Interviewer: Which surface of ferredoxin-3 does this antibody Fv cover?
The target: MATLTGLTFGGQVWTPQFVEAVNQDKCIGCGRCFKACGRNVLILQALNENGEFVEDEEGEEIERKVMSIIHPEYCIGCQACARACPKNCYTHSPLEHN
The starting binder: VH: QVQLVQSGAEVKKPGSSVKVSCKASGGFIEEFLISWVRQAPGQGLEWMGWIAPFFGETNYAQKFQGRVIITADESSNTAYMELNSLKSEDTAVYYCAKGFLDPFSDDPSASRNPLRIWGQGTMVTVSS VL: DIVLTQTPLSLPVSLGDQASISCRSSQSVVDSDGDNLLHWYLQKPGQSPKLLIYKASNRRSGVPDRFSGSGSGTDFTLKISRVEAEDLGVYFCSQNDYDNRVTFGAGTKLELK

The two are predicted to dock like this:
């Protein structure tokens, strides 16, 4: 079992840390992580006053917005999302492979 | 459930100041646009201003410009309204109320939403 | 500034009556998305205002279907199909302008005859 690693331009070993979860209870929907990522890994989703996701914003009042992981397969493990988050919402893990 | 709980009633002399607190629970104040609205006895509702804590912005009704200061403290999840140079006509119930603030937006004034949750009100009486 | 004019200012009713309250704005309250940014609140005696209807016609969750809002642009109406004792109080219309500044109508007191 080996952890996926890469090298920097100067040959230093680097271990990608892939996005695992967003703590939506702490998320304030500011979108800093979304802007920092830029790889379509994350999406901003709306919630109503009952805590349910709103699929069509027409006809329902928005209580809050939170970030969700929609395409984790596009993540490169850079952790930019965690660095941008003012509420420390993100967890990451390395990839184990054979 | 979001709740807004305000500080207790106050009796003030003309020329003094009052500072009313509005503590939020069940949500983060950074996600709120908080307005202050007052109601004199037997009268209608009068909007005083708002604060958008995430953006660090305020907007005051012209009538109160120069006398009102609206602030927020994110660490205590509390908004404040301070009204200076009190007069007898400032005797009123003061409400805080919140609407949705979209932190992803570039402009807090673009989040034109109703005041969905109201505090219980704080009676301020200004008398000699 | 946008002025909201409510009529009537007092509306005496018997329980079970239909009630209708008008709100006229001095300017259109339609935003760039086509939404009518006019809202209705009920204030019961000794209580804070409570949102009933948002964006002219949308009932807030938990508001009975006997309440309905209609209108667009400058002319809006709140209707109660069958007035109940819990509906008594003062109804306010409200709008948010382009700077998110709020104005209220003067209120309509719904009271027993």
């Amino acid at each position: 079992m080996a952890t996926l690693t890469g090298l920097t331009f100067g040959g230093q070993v680097w271990t990608p840390q892939f996005v695992e979860a967003v703590n939506q209870d702490k998320c304030i929907g500011c979108g800093r992580c979304f802007k920092a990522c830029g790889r379509n890994v994350l999406i901003l989703q709306a919630l109503n006053e009952n805590g349910e996701f709103v699929e069509d914003e027409e006809g329902e009042e928005i209580e809050r917005k939170v970030m969700s992981i929609i395409h984790p397969e596009y993540c490169i493990g850079c952790q930019a999302c965690a660095r941008a988050c003012p509420k420390n919402c993100y967890t990451h893990s390395p990839l184990e492979h054979n | 459930q979001v709740q807004l709980v305000q500080s207790g009633a106050e009796v003030k002399k003309p020329g003094s100041s009052v500072k009313v607190s509005c503590k939020a629970s069940g949500g983060f104040i950074e996600e709120f646009l908080i307005s202050w609205v007052r109601q004199a006895p037997g009268q209608g509702l009068e909007w005083m201003g708002w604060i958008a804590p995430f953006f660090g912005e305020t907007n005051y009704a012209q009538k109160f410009q120069g006398r009102v200061i609206i602030t927020a403290d994110e660490s205590s999840n509390t908004a404040y309204m301070e009204l200076n140079s009190l007069k007898s006509e400032d005797t009123a119930v003061y409400y805080c109320a919140k609407g949705f603030l979209d932190p992803f937006s570039d402009d807090p004034s673009a989040s034109r939403n109703p005041l969905r949750i109201w505090g219980q009100g704080t009676m301020v009486t200004v008398s000699s | 500034d946008i002025v909201l004019t409510q009529t009537p200012l007092s509306l005496p009713v018997s329980l079970g009556d239909q009630a209708s309250i008008s709100c006229r704005s001095s300017q259109s309250v339609v935003d760039s998305d086509g939404d009518n940014l006019l809202h209705w609140y009920l204030q019961k005696p000794g209580q804070s205002p409570k949102l009933l209807i948002y964006k002219a016609s949308n009932r807030r969750s938990g508001v009975p279907d006997r309440f309905s809002g209609s209108g667009s642009g400058t002319d809006f109406t709140l209707k109660i199909s069958r007035v109940e004792a819990e509906d008594l109080g003062v109804y306010f219309c409200s709008q948010n302008d382009y700077d998110n500044r709020v104005t209220f109508g003067a209120g309509t007191k719904l009271e027993l005859k």

Designer: The loop around target I28, the helix carrying F34 and K35, and an acidic loop leading into the strand at K65. Numbering is sequential along each chain. All structures and outcomes here are computed at the interface, not measured.

Interviewer: Round one swaps heavy-chain D102W/F104Q/R116N and light-chain S61N. Is it worth ordering?

Designer: No, predicted binding drops sharply. The heavy-chain swaps remove charges that pair with target K65, E49 and E63, plus a ring lying against F34 and L44. No reliable pose emerges.

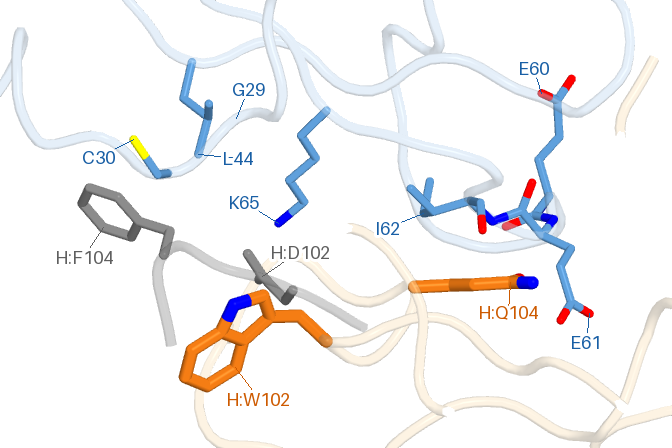
Heavy-chain F104Q/D102W overlaid on the earlier pose near target C30, L44 and K65, with old side chains gray, new ones orange and target residues blue. Each close-up shows one of several predicted models, with close polar atoms joined by dashes; the text counts only contacts that most of the models share.

Interviewer: Is heavy-chain F100M with light-chain Y54Q/N58S/S61H a worse binder?

Designer: Yes, in the prediction. Heavy-chain F100 lies along target I62 to K65, and light-chain Y54 hydrogen-bonds to target E61's backbone. Losing either ring might matter, but the new pose is uncertain.

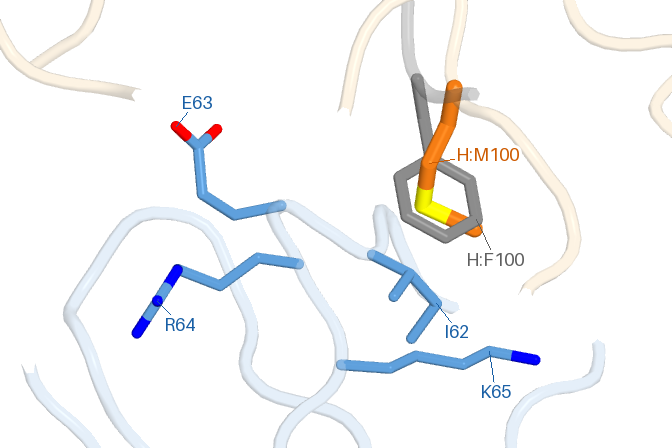
Heavy-chain F100M beside target I62 to K65.

Interviewer: Can heavy-chain F28N/F100I/D102Q with light-chain Y54H out-bind the template, our best so far?

Designer: No, it is predicted to fall far short. Both rings change again, along with the charge facing target K65 and a ring touching I28. The placement is too doubtful to assign blame.

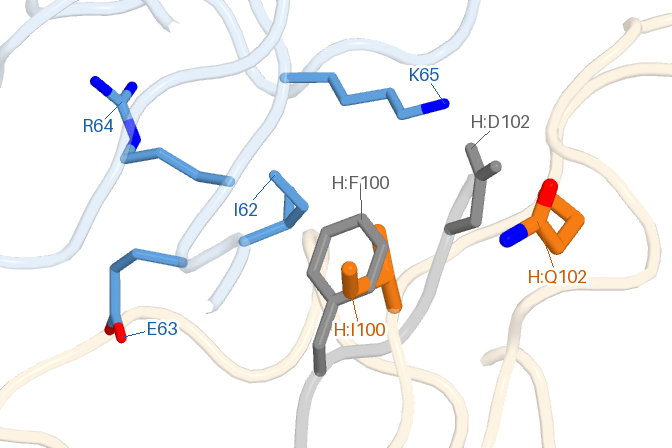
Heavy-chain F100I/D102Q beside target I62 to K65.

Interviewer: True or false: heavy-chain E30A/F54Y/F100R/F104D changes little.

Designer: False; modelled binding deteriorates greatly, with no dependable pose. The salt bridge to target K87 becomes impossible, and charges replace two packing rings in CDR-H3, probably at a cost.

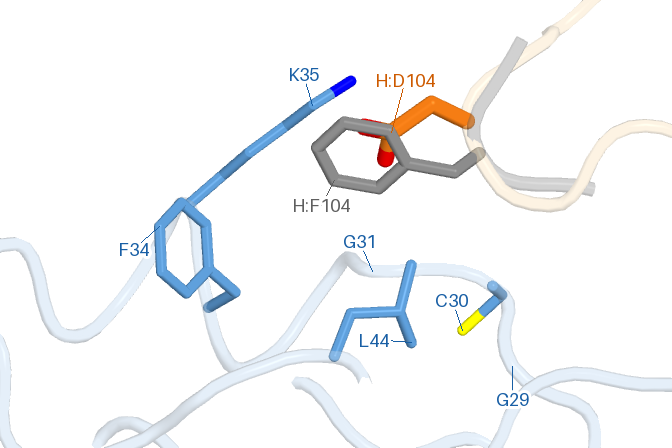
Heavy-chain F104D near target F34, K35 and L44.

Interviewer: Would heavy-chain F54Y/F104I with light-chain S61G outperform the template?

Designer: No, it is expected to underperform badly. Isoleucine stays hydrophobic but may not span the target's helix and L44 as phenylalanine does. Without a trustworthy pose, that remains a guess.

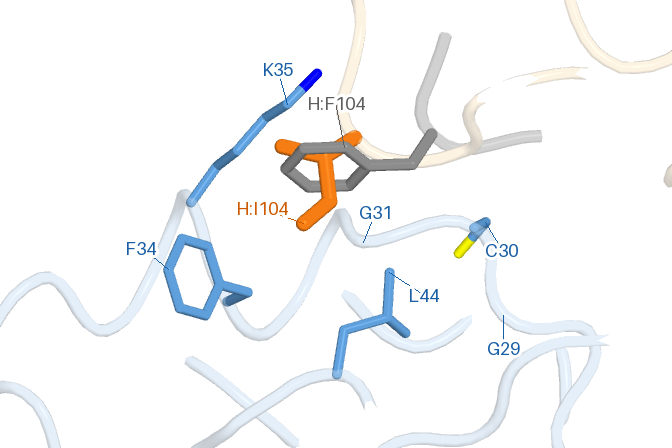
Heavy-chain F104I near target F34, K35 and L44.

Interviewer: Classify the effect of heavy-chain P103L with light-chain D35N/N58Y.

Designer: Predicted binding is greatly increased, so this becomes the template. In CDR-H3, leucine reaches target I28 and C30, where proline touched G29 and C30. In CDR-L2, tyrosine rests on target G59, which asparagine only grazed. D35N removes a negative charge near target E58. All three may help, despite heavy-chain F28 losing its packing and heavy-chain E31 its salt bridge to target R64.

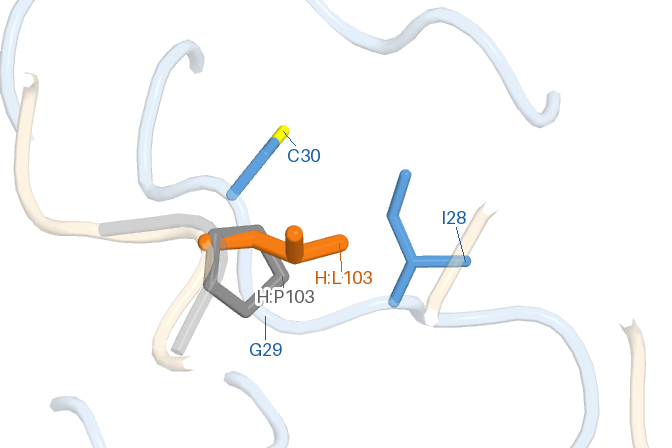
Heavy-chain P103L beside target I28, G29 and C30.

Interviewer: Should I order heavy-chain L103V with light-chain N35R?

Designer: It is predicted to bind about the same, so the template stays. Valine trades target I28 for G29, while heavy-chain F28 and E30 pick up I28, perhaps compensating. Arginine, like asparagine, merely brushes target E58.

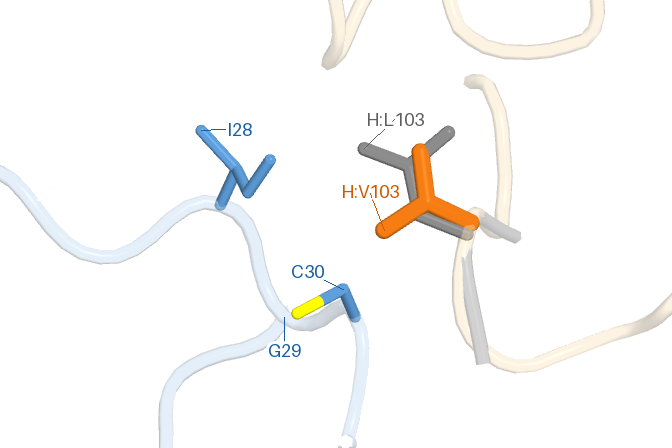
Heavy-chain L103V beside target I28, G29 and C30.

Interviewer: Does heavy-chain L103P/S111T/R116K bind worse?

Designer: Yes, as modelled. Proline keeps target C30 but loses I28, and neighbouring heavy-chain F104 loses a hydrogen bond to target K35. Lysine bridges to target E49 and E63 instead of E61, apparently without making up the difference. Threonine makes no lasting contact.

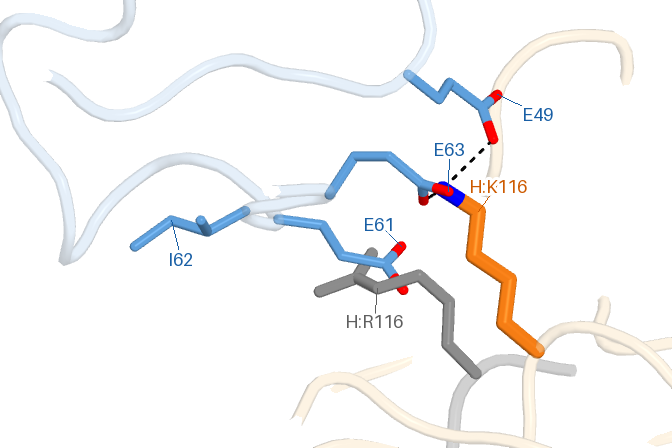
Heavy-chain R116K near target E49, E61 and E63.

Interviewer: Can heavy-chain F104D with light-chain Y58N beat the template?

Designer: No, it falls short in the prediction. Aspartate gains a salt bridge to target K35 and keeps L44, but gives up G31, F34 and backbone hydrogen bonds. Asparagine hardly reaches target G59. One charge pair seems poor payment for two rings.

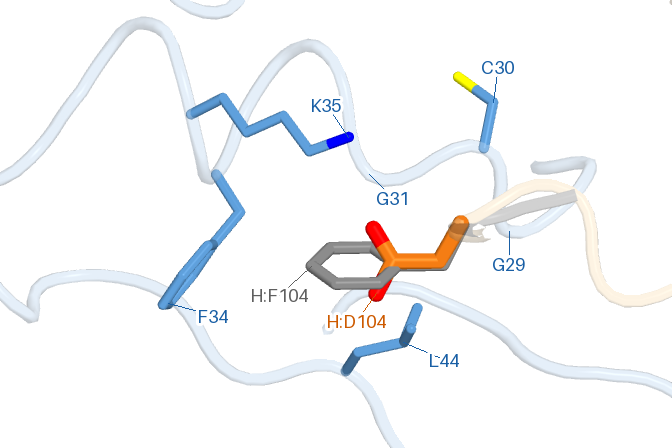
Heavy-chain F104D near target G31, F34, K35 and L44.

Interviewer: True or false: heavy-chain E31I/F54Y makes little difference.

Designer: False; predicted binding improves, and both carry forward. In CDR-H1, isoleucine gives target I28 a hydrophobic partner in place of an acid. In CDR-H2, tyrosine keeps the packing on target I28 and C30 and adds a hydrogen bond to R32. This suggests F54Y's companions caused the earlier losses.

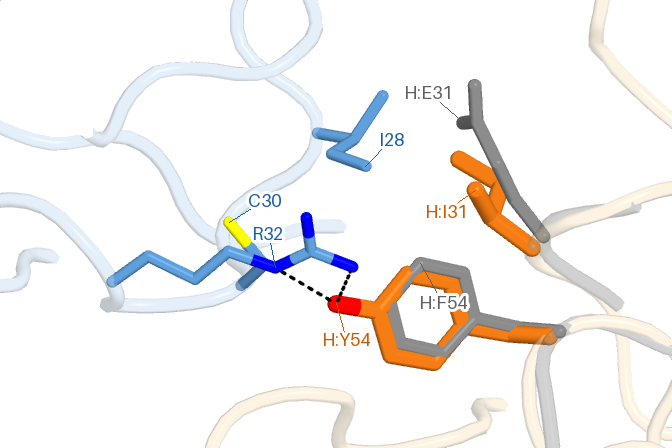
Heavy-chain F54Y/E31I beside target I28, C30 and R32.

Interviewer: Would heavy-chain D102L/F104R outperform this template?

Designer: No, it is expected to do far worse, and its placement is unresolved. Leucine cannot form the salt bridge to target K65, and arginine puts positive charge where the ring met target K35, possibly repelling it.

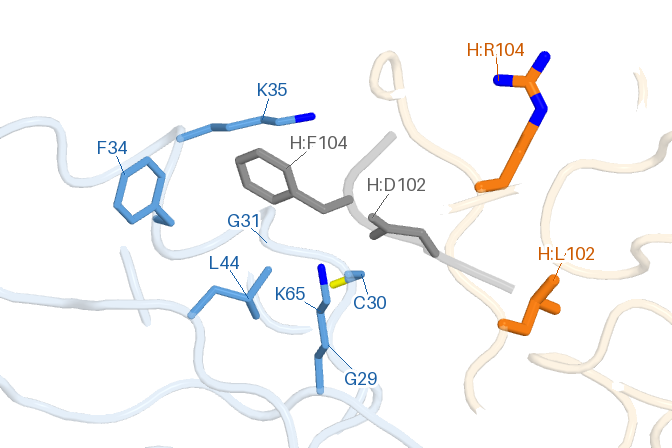
Heavy-chain F104R/D102L overlaid on the earlier pose near target F34, K35 and K65.

Interviewer: How would you classify heavy-chain D102S/L103R/R116W with light-chain S61L?

Designer: Computed binding is sharply decreased. Target K65 again loses its acidic partner, and a charge replaces the leucine against I28 and C30. Both are plausible costs, though no convincing pose forms.

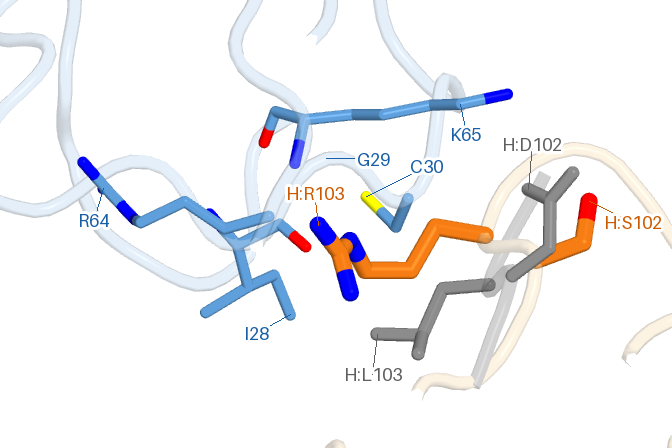
Heavy-chain L103R/D102S overlaid on the earlier pose near target I28, C30 and K65.

Interviewer: Is heavy-chain Y54L with light-chain Y54E/K55F/Y58W one to order?

Designer: No, predicted binding drops steeply. Heavy-chain leucine loses hold of target I28, C30 and R32. Light-chain glutamate replaces a hydrogen bond to target E61 with likely repulsion, and phenylalanine cannot keep lysine's bond to target E58's backbone. Tryptophan still covers target G59.

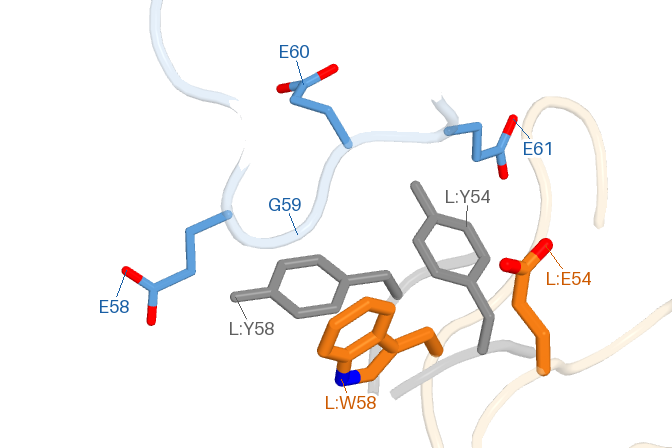
Light-chain Y54E/Y58W beside target E58 to E61.

Interviewer: Is heavy-chain E30Q/F104L/D106E with light-chain Y58S a weaker binder?

Designer: Yes, by prediction. Leucine retains only target L44 from the ring's broad footprint, and serine leaves G59. Glutamine drops the salt bridge to target K87, and glutamate drops the one to K35 despite keeping its charge, so length may matter too.

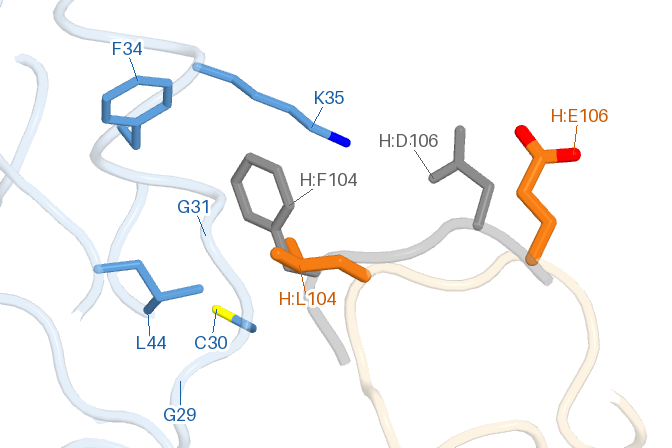
Heavy-chain F104L/D106E near target F34, K35 and L44.

Interviewer: Can light-chain Y54G/Y58T/R59F/R60K out-bind the template?

Designer: No, the prediction is a tie. Glycine gives up target E61, which the new phenylalanine and lysine only skim, while threonine packs against target G59 and E60. The contacts don't fully explain the tie, but neither tyrosine appears indispensable.

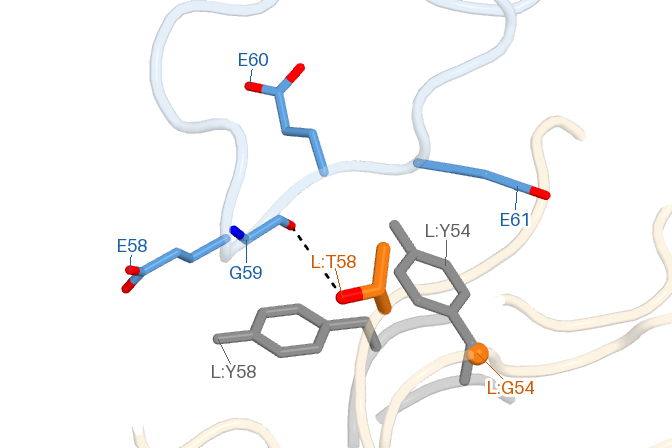
Light-chain Y58T/Y54G beside target E58 to E61.

Interviewer: True or false: heavy-chain R116Q with light-chain N35Y/K55S/Y58D barely changes binding.

Designer: False; modelled binding deteriorates greatly. Glutamine gains hydrogen bonds to target E61 and I62, and tyrosine one to E58. But serine and aspartate lose the grip on target E58's backbone and G59. Making CDR-L2 more negative beside an acidic loop may outweigh those gains.

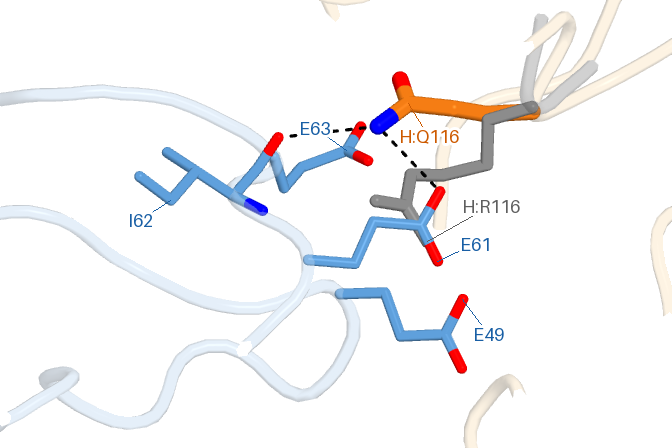
Heavy-chain R116Q near target E61, I62 and E63.

Interviewer: Would heavy-chain F100L with light-chain N35R/S61H outperform the template?

Designer: No, it is expected to underperform. Leucine touches only target I62, where the ring stretched to K65, and heavy-chain D102 loses its salt bridge there. The light-chain swaps keep their old contacts, so the missing ring is the likelier cause.

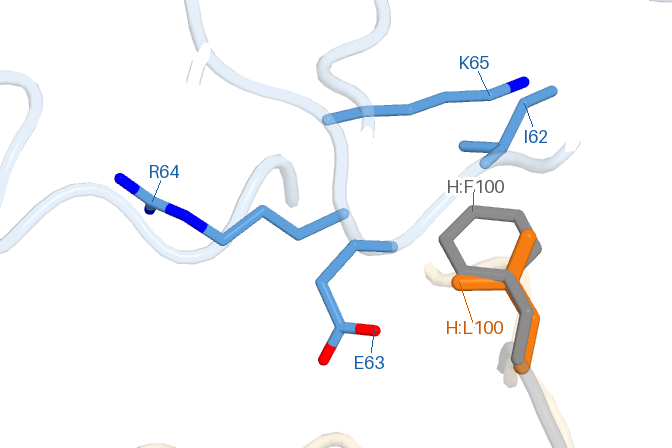
Heavy-chain F100L beside target I62 to K65.

Interviewer: Classify heavy-chain Y54W/F55Y/S105K with light-chain Y54R.

Designer: Predicted binding is increased, and all four carry forward. Tryptophan keeps target I28 and reaches P86, giving up C30 and R32. The light-chain arginine, a framework residue, trades target E61 for hydrogen bonds to the backbone of E58, G59 and E60, and its charge should suit that loop. The other two make no stable contact, though no swap is isolated.

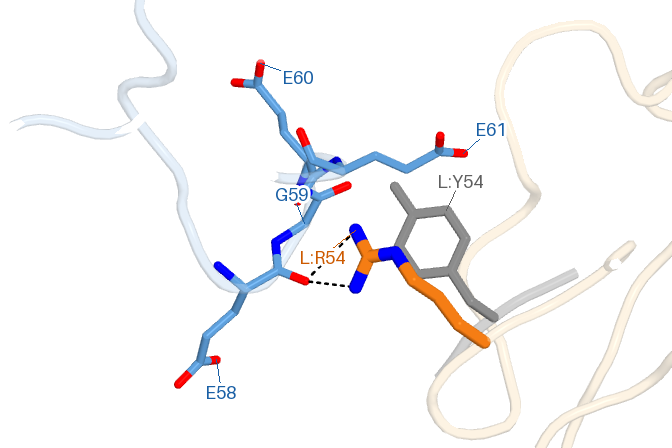
Light-chain Y54R beside target E58 to E61.

Interviewer: Which design is best overall?

Designer: That last one, predicted to bind far better than the start, with a confidently modelled interface.
Its sequence: VH: QVQLVQSGAEVKKPGSSVKVSCKASGGFIEIFLISWVRQAPGQGLEWMGWIAPWYGETNYAQKFQGRVIITADESSNTAYMELNSLKSEDTAVYYCAKGFLDLFKDDPSASRNPLRIWGQGTMVTVSS VL: DIVLTQTPLSLPVSLGDQASISCRSSQSVVDSDGNNLLHWYLQKPGQSPKLLIRKASYRRSGVPDRFSGSGSGTDFTLKISRVEAEDLGVYFCSQNDYDNRVTFGAGTKLELK

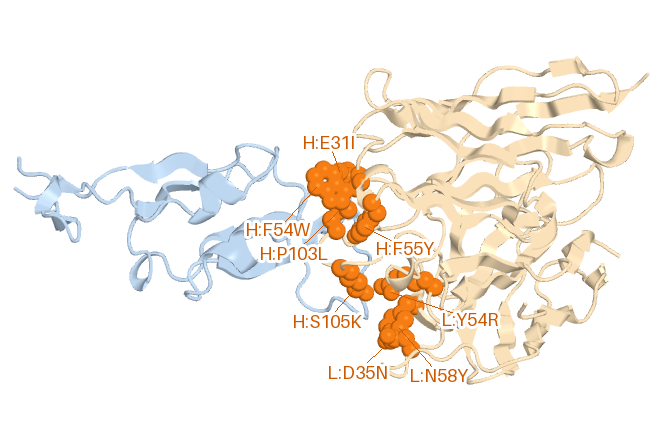
The final complex, target pale blue and binder pale orange, with side chains changed from the start as orange spheres.

Interviewer: What does this target want from a binder?

Designer: The predictions favor phenylalanine at heavy-chain 100, along target I62 to K65, and at 104, against target F34, K35 and L44. Around target I28, they favor hydrophobic side chains at heavy-chain 31 and 103 and an aromatic at 54. Heavy-chain acids E30, D102 and D106 pair with target K87, K65 and K35, while heavy-chain R116 meets target E49 and E63.

The target's acidic loop appears to suit arginine at light-chain 54 and a side chain at light-chain 58 that packs on target G59. The predictions argue against acids at those two positions, and against replacing heavy-chain F100, D102 or F104, although each of those swaps comes bundled with others.